# Minibinder design against a cytidine deaminase

The target is a cytidine deaminase from Frankiaceae.

Target sequence: MVSSAYVTEQIVQELKRLATEATEFAYAPYSNFQVGAALLTGDGRFYSGANVENRSYPMSLCAERAAIAKAVTESRADLEIVAVAVAESNRGPCAPCGGCRQVISEFARVGALLIYRDALGAFKQVPIEEALPDARAFLSEKAPLFSETPPISETPPS

Starting binder: SERERRIRQTALWIHFRVQVAIERAPPDRDLSAPAAIVERMKAGVRRFAPPEDRPPVVDLLMELVRANFPPELAERIVARLRAAREEFAAEQ

Here is the predicted structure of the unmutated complex.
């Protein structure tokens, strides 16, 4: 099972780096709160995205959803999220909101990691089932990603 | 730089997939042997890195192996990766 056990410190640092770099591309003229996100898929690919604010804030797109949209488009419908990092441009607190946690859980398995700075500004790693406890039922219903495929896919990541 | 990012992510991807392959191996196959691990890593390098990136990708794989495998096994894998690195460099 690909879960927190396979997410090495080097992967965590790469996700943090990508999320931080993605903040540079945020469109946040109304709040000036630039958010970036990066995710690792079950087939080992990295994707990143940045938030896109709208004058009508309910129409804004969070960085996490931007990254997921790119991943789905490039990975087809078989996306599985192993870990997601979120960062903002001033290195302050930046936890995924409840809506973004729900969207992440659609593609995640038990043990998928959320990586973000807490209220004290320190990065933490939180399993998705702790961040969104009601999602545990959905997570347990997903087919195992790696148990029925060859150990190394001959299909390259895109 | 973009090249440095590509090289780093390629090494991380190959290492990650090898770890998954070892963990998911059927009971009657030993994918944890140094030779098997190195052959999988070499195949990944040839498939996913352009020739000019292959030596630095292997350099990072050696670092990842030392950081994430038991020390005795890591040194056996690294010794074989060093030879593979020289093969890739000679192909330039």
């Amino acid at each position: 099972m690909v879960s927190s056990a396979y997410v090495t410190e080097q992967i965590v640092q790469e996700l943090k780096r990508l999320a931080t770099e993605a903040t540079e591309f945020a469109y946040a003229p109304y709040s000036n709160f630039q958010v970036g996100a990066a995710l690792l898929t079950g087939d080992g690919r990295f994707y990143s995205g940045a938030n896109v604010e709208n004058r009508s804030y309910p129409m804004s797109l969070c960085a996490e959803r931007a990254a997921i949209a790119k991943a789905v488009t490039e990975s087809r419908a078989d996306l599985e999220i192993v870990a997601v990092a979120v960062a903002e441009s001033n290195r302050g607190p930046c936890a995924p909101c409840g809506g973004c946690r729900q969207v992440i859980s659609e593609f995640a398995r038990v043990g998928a990691l959320l990586i973000y700075r807490d209220a004290l500004g320190a990065f933490k790693q939180v399993p998705i089932e702790e961040a969104l406890p009601d999602a545990r039922a959905f997570l347990s219903e997903k087919a195992p990603l790696f148990s029925e495929t060859p150990p190394i896919s001959e299909t390259p990541p895109s | 730089s973009e090249r440095e990012r590509r090289i780093r992510q390629t090494a991380l991807w190959i290492h990650f997939r090898v770890q998954v392959a070892i963990e998911r191996a059927p009971p009657d196959r030993d994918l944890s042997a140094p030779a098997a691990i190195v052959e999988r890593m070499k195949a990944g390098v040839r498939r996913f890195a352009p020739p000019e990136d292959r030596p630095p990708v292997v350099d990072l794989l050696m670092e990842l192996v030392r950081a994430n495998f038991p020390p005795e096994l890591a040194e056996r894998i690294v010794a074989r990766l060093r030879a593979a690195r020289e093969e890739f460099a000679a192909e330039q």

Every structure and every change in binding described here is a computed prediction, and none is a measurement.

## Round 1

The binder variant with F16→I, R40→W and F48→M is predicted to engage the target less strongly than the starting design, which remains the baseline.

Binder F16, on helix 1, rests against target Y6, I11, L40 and G44. On helix 2, F48 meets target P156 and R40 grazes target I152. The variant has no reliable pose, but isoleucine plausibly covers less of the largely nonpolar patch under the ring.

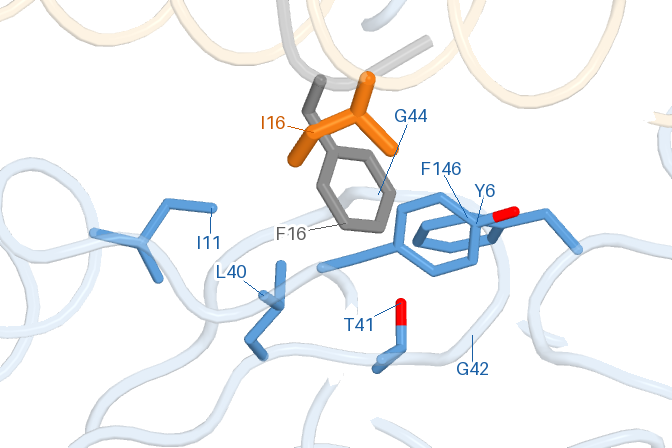
Binder F16→I near target Y6, I11, L40 and G44, with the old side chain in gray, the new one in orange and target residues in blue. Throughout, dashed lines are the polar contacts of just the one model drawn; the text counts only contacts that most of the models share.

## Round 2

There is reason to expect that L12→Y, V18→S and F48→L together make binding much weaker. The baseline stays.

Binder L12 lies against target Q10, E14 and F46, while binder V18 has no lasting partner. Tyrosine may crowd the leucine's site, or serine may destabilize helix 1. Without a dependable model of the complex, both remain guesses.

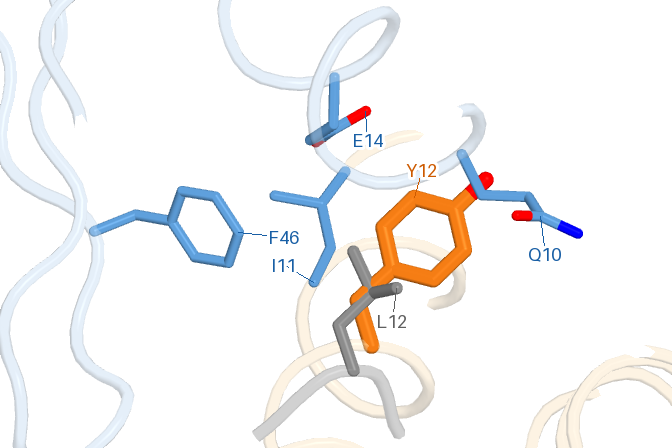
Binder L12→Y beside target Q10, I11, E14 and F46.

## Round 3

Bearing R8→M, R17→N, R24→E and N68→T, the binder is predicted to bind far less strongly. The changes are dropped.

In the baseline, binder R8 forms a salt bridge with target E14, and binder R17 and R24 lean on target F146. Binder N68 hydrogen-bonds to target Q10. The new contacts are uncertain, though methionine cannot supply the charge for that salt bridge.

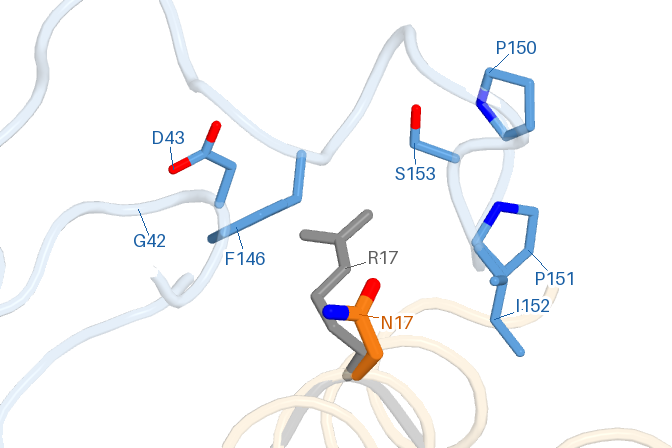
Binder R17→N, overlaid on the baseline pose, near target D43, F146 and P151.

## Round 4

Predicted binding verdict for R8→K, R17→K and V18→E: greatly worsened. The baseline stands.

The variant cannot be placed with confidence. Lysine keeps each positive charge, so arginine's reach and hydrogen bonding may matter, as in the bond from binder R17 to the backbone of target P151. Alternatively, a charge at position 18 may disturb the binder's fold.

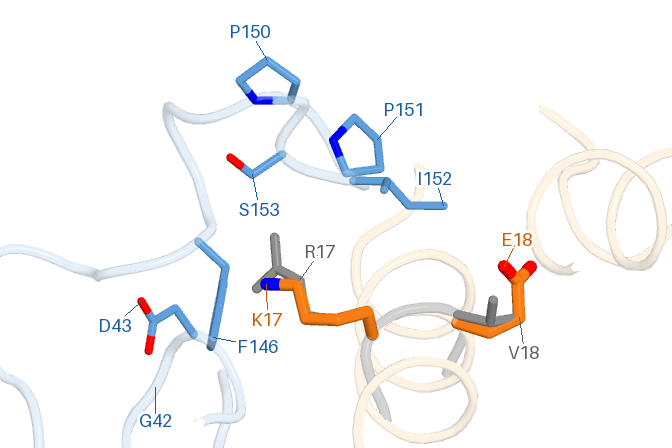
Binder R17→K and V18→E on the baseline pose, with target D43, F146 and P151.

## Round 5

Note: R5→E, W13→R and E63→G are expected to strengthen the complex greatly. This variant becomes the baseline.

Binder W13 lies against target G44 and P157. Its replacement, R13, keeps the G44 contact and adds a salt bridge and a backbone hydrogen bond to target D43. It also rests on target R45 despite their shared charge. Position 5 trades a salt bridge with target E21 for one with target R17, and position 63 stays off the interface.

The pose shifts, bringing binder R17 against target D43 and taking binder V20 off target F146. The new polar anchor at D43 is a plausible source of the gain, but no change is tested alone.

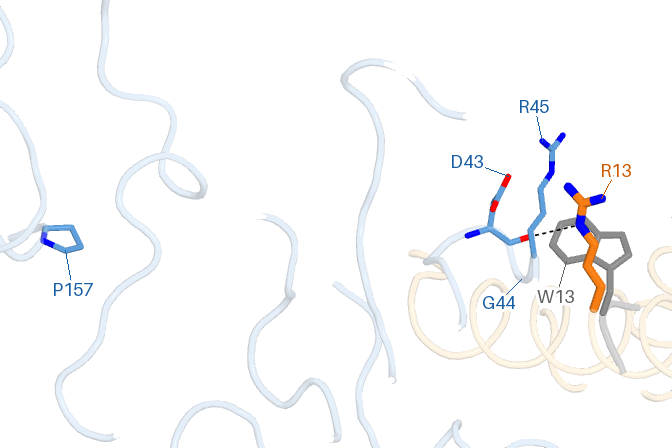
Binder W13→R beside target D43, G44, R45 and P157.

## Round 6

The variant with Q9→W, R17→N, E23→Y and A67→Q is modelled as engaging the target far less strongly than the baseline, and is set aside.

Binder Q9 hydrogen-bonds to target E14 and touches target F46, while binder R17 bonds to the backbone of target D43. Binder E23 sits on target Y6, and A67 skims target Q10. No trustworthy pose emerges. Tryptophan may be too bulky at position 9, and asparagine too short at 17.

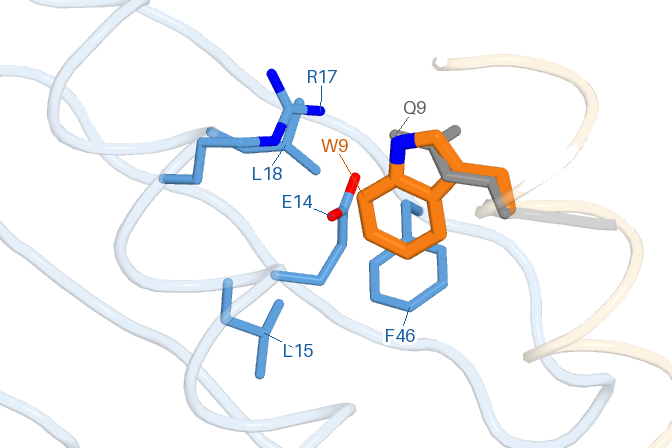
Binder Q9→W, overlaid on the baseline pose, near target E14, R17, L18 and F46.

## Round 7

With L12→K, F16→I and E23→D, there is reason to expect much weaker binding. None is kept.

The variant's placement is unresolved. Lysine would put a charge where binder L12 meets the ring of target F46, and aspartate shortens the side chain that reaches target Y6. Isoleucine again removes the ring at 16, which in this baseline also contacts target G42 and V82.

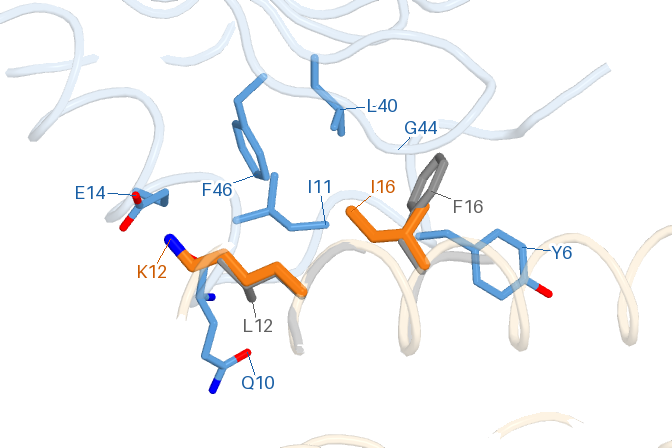
Binder F16→I and L12→K on the baseline pose, with target Y6, I11, E14 and F46.

## Round 8

Carrying S1→G, F16→Y, Q19→M and P56→A, the binder is predicted to bind more strongly. All four changes enter the baseline.

Binder Y16 keeps a ring against target Y6, I11, L40 and G44. It gives up target V82, but touches target D43 and hydrogen-bonds to the backbone of target G42. Binder M19 lies on target Y6, as the glutamine does, and positions 1 and 56 make no stable contact. Tyrosine seems suited to a nonpolar patch edged by exposed backbone, although the more hydrophobic methionine may also contribute.

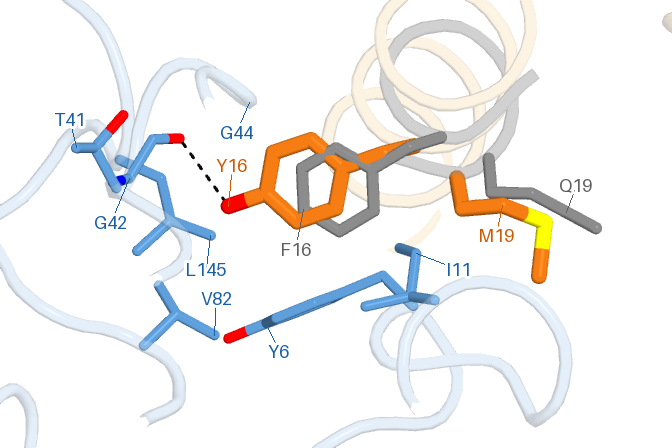
Binder F16→Y and Q19→M beside target Y6, I11, G42 and G44.

## Round 9

Computed binding verdict for R8→Y, Y16→E and R24→E: much worse. The baseline holds.

There is no credible pose to inspect. Glutamate at 24 could relieve the repulsion between binder R24 and target R109. Any such benefit is probably outweighed by losing the salt bridge from binder R8 to target E14 and placing an acid against target I11 and L40.

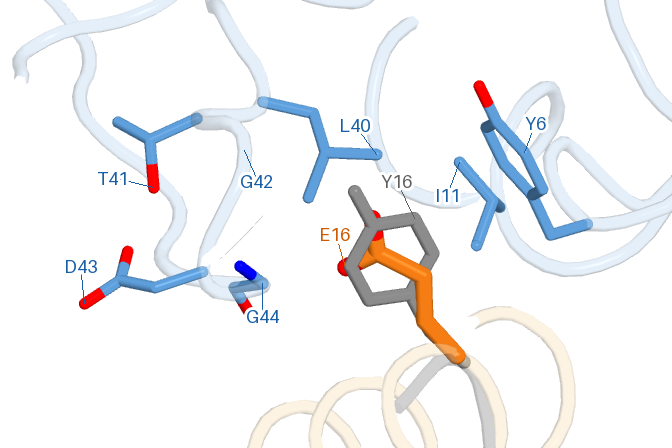
Binder Y16→E, overlaid on the baseline pose, near target I11, L40, G42 and D43.

## Round 10

Note: H15→S, R24→M and L64→T are expected to weaken the complex. They are not carried forward.

Binder T64, on helix 3, loses leucine's contact with target Q10, and S15 loses a faint touch on target T8. Binder M24 brushes target R109 without the charge conflict, and M19 picks up target T8. The lost packing at 64 may cost more than these adjustments return.

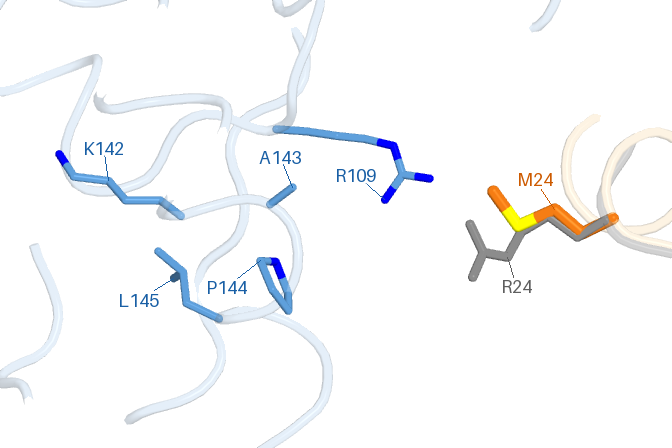
Binder R24→M near target R109, P144 and L145.

## Round 11

The variant with Q9→Y, E23→S, R24→Q and L64→H is predicted to hold the target far less strongly than the baseline, which stays.

Binder Y9 hydrogen-bonds to target E14 and R17, Q24 bonds to the backbone of target L145, and R40 gains a salt bridge with target E148. Binder H64 still meets target Q10. However, S23 only grazes target Y6, and binder E5 and R8 lose their packing against target R17 and E14, respectively. Tyrosine may displace its neighbours, but these mixed contacts do not explain so large a drop.

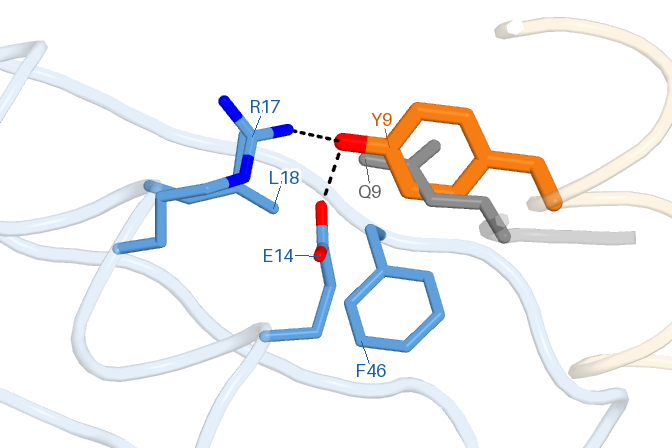
Binder Q9→Y beside target E14, R17, L18 and F46.

## Round 12

There are grounds to expect that E5→A, Q9→A and L12→R make binding far weaker. The baseline is unchanged.

The alanines cannot keep the salt bridge to target R17 or the hydrogen bond to target E14. Arginine at 12 could in principle pair with E14, but it replaces a compact nonpolar contact with target F46. The model settles on no clear arrangement.

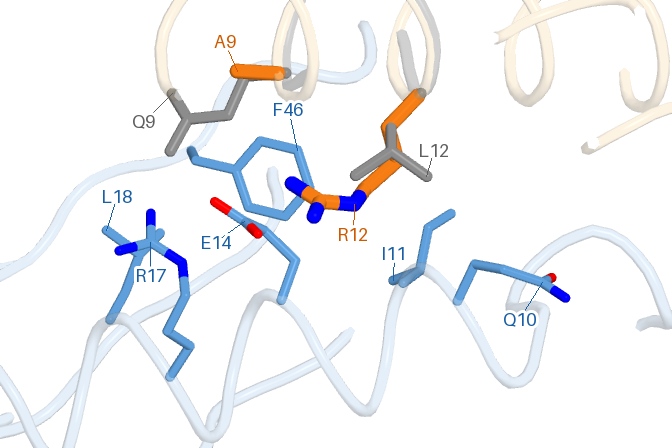
Binder L12→R and Q9→A on the baseline pose, with target Q10, E14 and F46.

## Round 13

With L12→F, R13→H and N68→S, the binder is computed to bind much less strongly. The variant is discarded.

Binder F12 keeps leucine's partners and adds target I11. Binder H13 hydrogen-bonds to the backbone of target G44 but lets go of target D43, and binder R17 also loses its bond there. Binder S68 loses the hydrogen bond to target Q10. The extra packing apparently fails to replace these polar links.

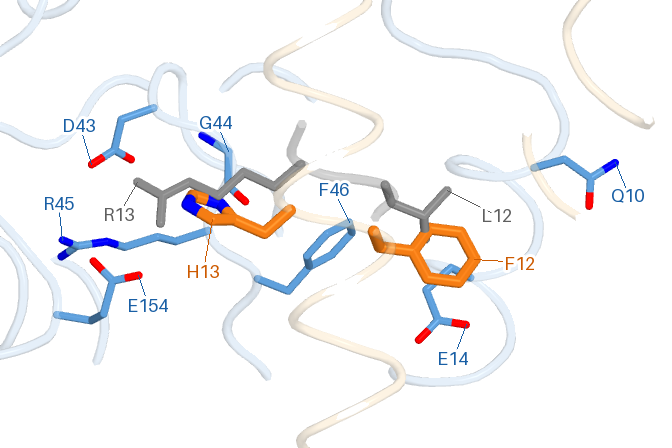
Binder R13→H and L12→F beside target E14, D43, G44 and F46.

## Round 14

Predicted verdict on binding for E5→R, Y16→T, R24→M and L64→S: sharply worsened. The baseline remains.

The pose is too uncertain to give new contacts. Small polar residues at 16 and 64 would probably leave the target's I11 and L40 patch and its Q10 poorly covered. Arginine at 5 also gives up the pairing with target R17.

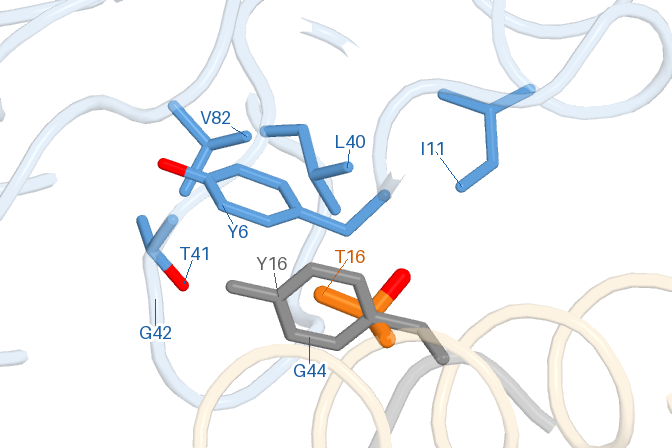
Binder Y16→T near target Y6, I11, L40 and G42.

## Round 15

Note: L12→I, R13→E, Y16→F and N68→E are expected to weaken the complex severely. None is adopted.

No dependable pose is found. Glutamate at 13 would face target D43, turning attraction into repulsion, and phenylalanine lacks the hydroxyl for bonding to target G42. The changes at 12 and 68 may also disturb the fit around target Q10.

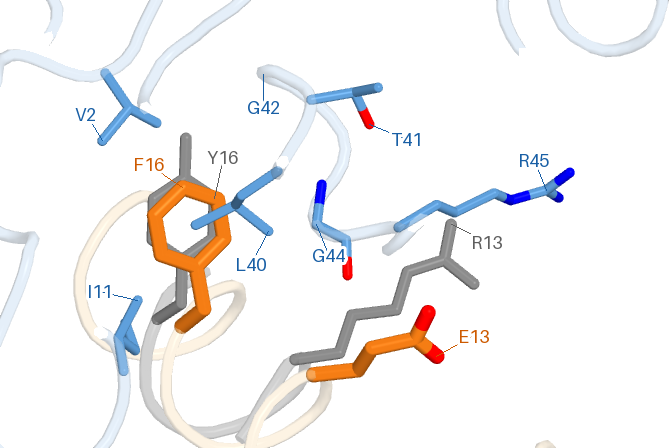
Binder Y16→F and R13→E near target I11, G42, G44 and R45.

## Round 16

The E5→R, Y16→F and M19→P variant is predicted to engage the target much more weakly than the baseline, and is left behind.

Its placement is uncertain. Binder R5 and F16 both make sensible contacts in the starting design, so suspicion falls on proline, which could distort helix 1 beside target Y6. The two reversions may add to the loss.

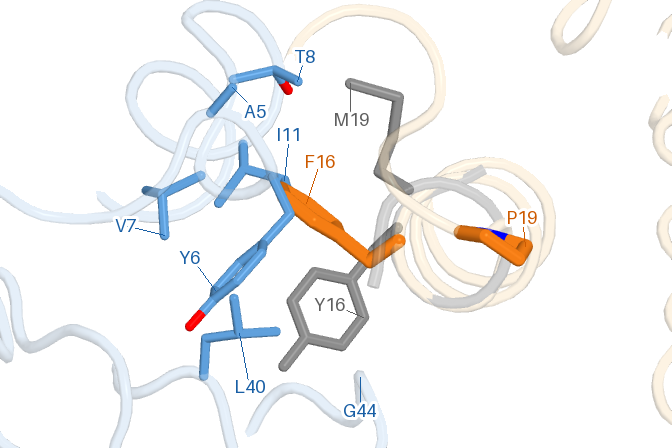
Binder Y16→F and M19→P on the baseline pose, with target Y6, T8, I11 and L40.

## Round 17

For Q9→M, V20→W and R24→W, the expectation is much weaker binding. The baseline is retained.

Binder M9 keeps target F46 but loses target E14. Binder W20 touches target Y6 and F146 without valine's contact with target L145, and W24 only skims the surface. The pose shifts, loosening binder R8 from target E14 and Y16 from target D43. The large rings may keep helix 1 from seating closely.

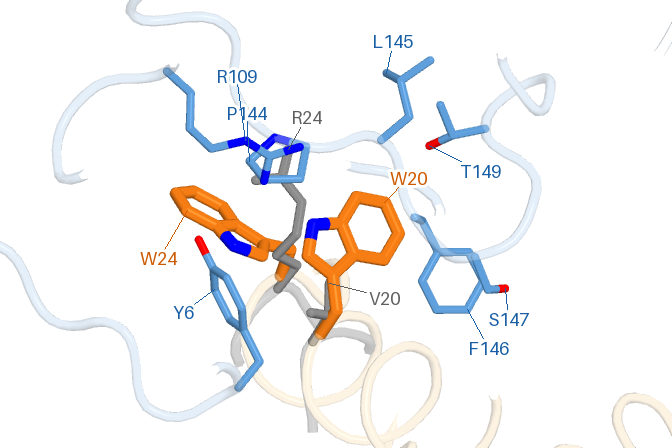
Binder V20→W and R24→W near target Y6, R109, L145 and F146.

## Round 18

Bearing E5→M, R24→S and L64→F, the binder is predicted to bind with about the same strength. The baseline stays.

Binder M5 gives up the salt bridge with target R17 but escapes the like charge of target E21. Binder S24 leaves target R109, F64 maintains the contact with target Q10, and L12 gains target I11. Either these positions tolerate the changes or small gains and losses cancel.

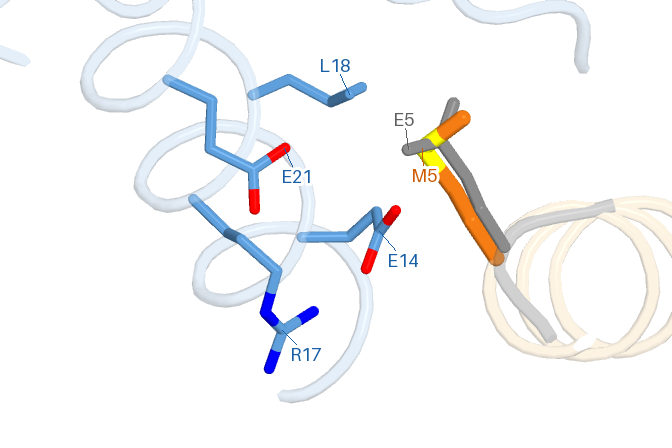
Binder E5→M beside target E14, R17, L18 and E21.

## The final design

The best design is the one from round 8, with far stronger predicted binding than the start and a confidently modelled interface. It carries R5→E, W13→R and E63→G, followed by S1→G, F16→Y, Q19→M and P56→A.

Final binder: GEREERIRQTALRIHYRVMVAIERAPPDRDLSAPAAIVERMKAGVRRFAPPEDRPAVVDLLMGLVRANFPPELAERIVARLRAAREEFAAEQ

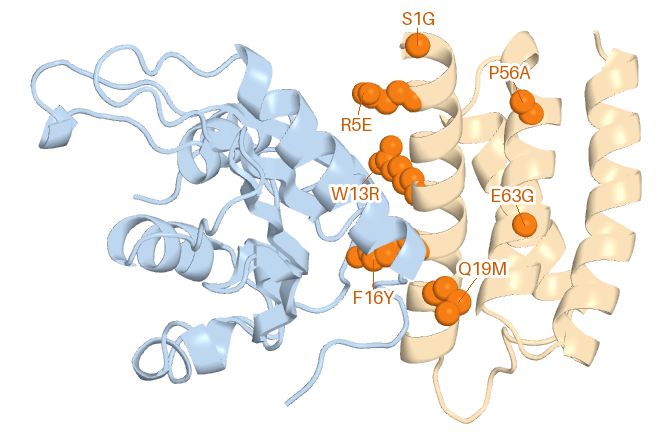
The whole final complex, with the target in pale blue, the binder in pale orange and the side chains that differ from the start as orange spheres.

## What this target wants from a binder

The predictions favor an interface carried by binder helix 1, though every preference is inferred from changes made in groups. At its centre they favor an aromatic ring at 16, preferably tyrosine, which covers target Y6, I11 and L40 and bonds to the backbone of target G42. Arginines at 13 and 17 hold the loop around target D43.

Binder R8, Q9 and L12 supply a positive charge, a hydrogen bond and compact packing around target E14 and F46. Binder M19, V20 and E23 surround target Y6. From helix 3, N68 and a sizeable hydrophobic residue at 64 engage target Q10. Positions 5 and 24 appear more negotiable.

The predictions disfavor designs with a nonaromatic residue at 16, an acid or histidine at 13, a small polar residue at 64, proline within helix 1, or tryptophans at 20 and 24. Every variant replacing binder R8, Q9, L12, R17, E23 or N68 also fares much worse, even when it gains contacts elsewhere.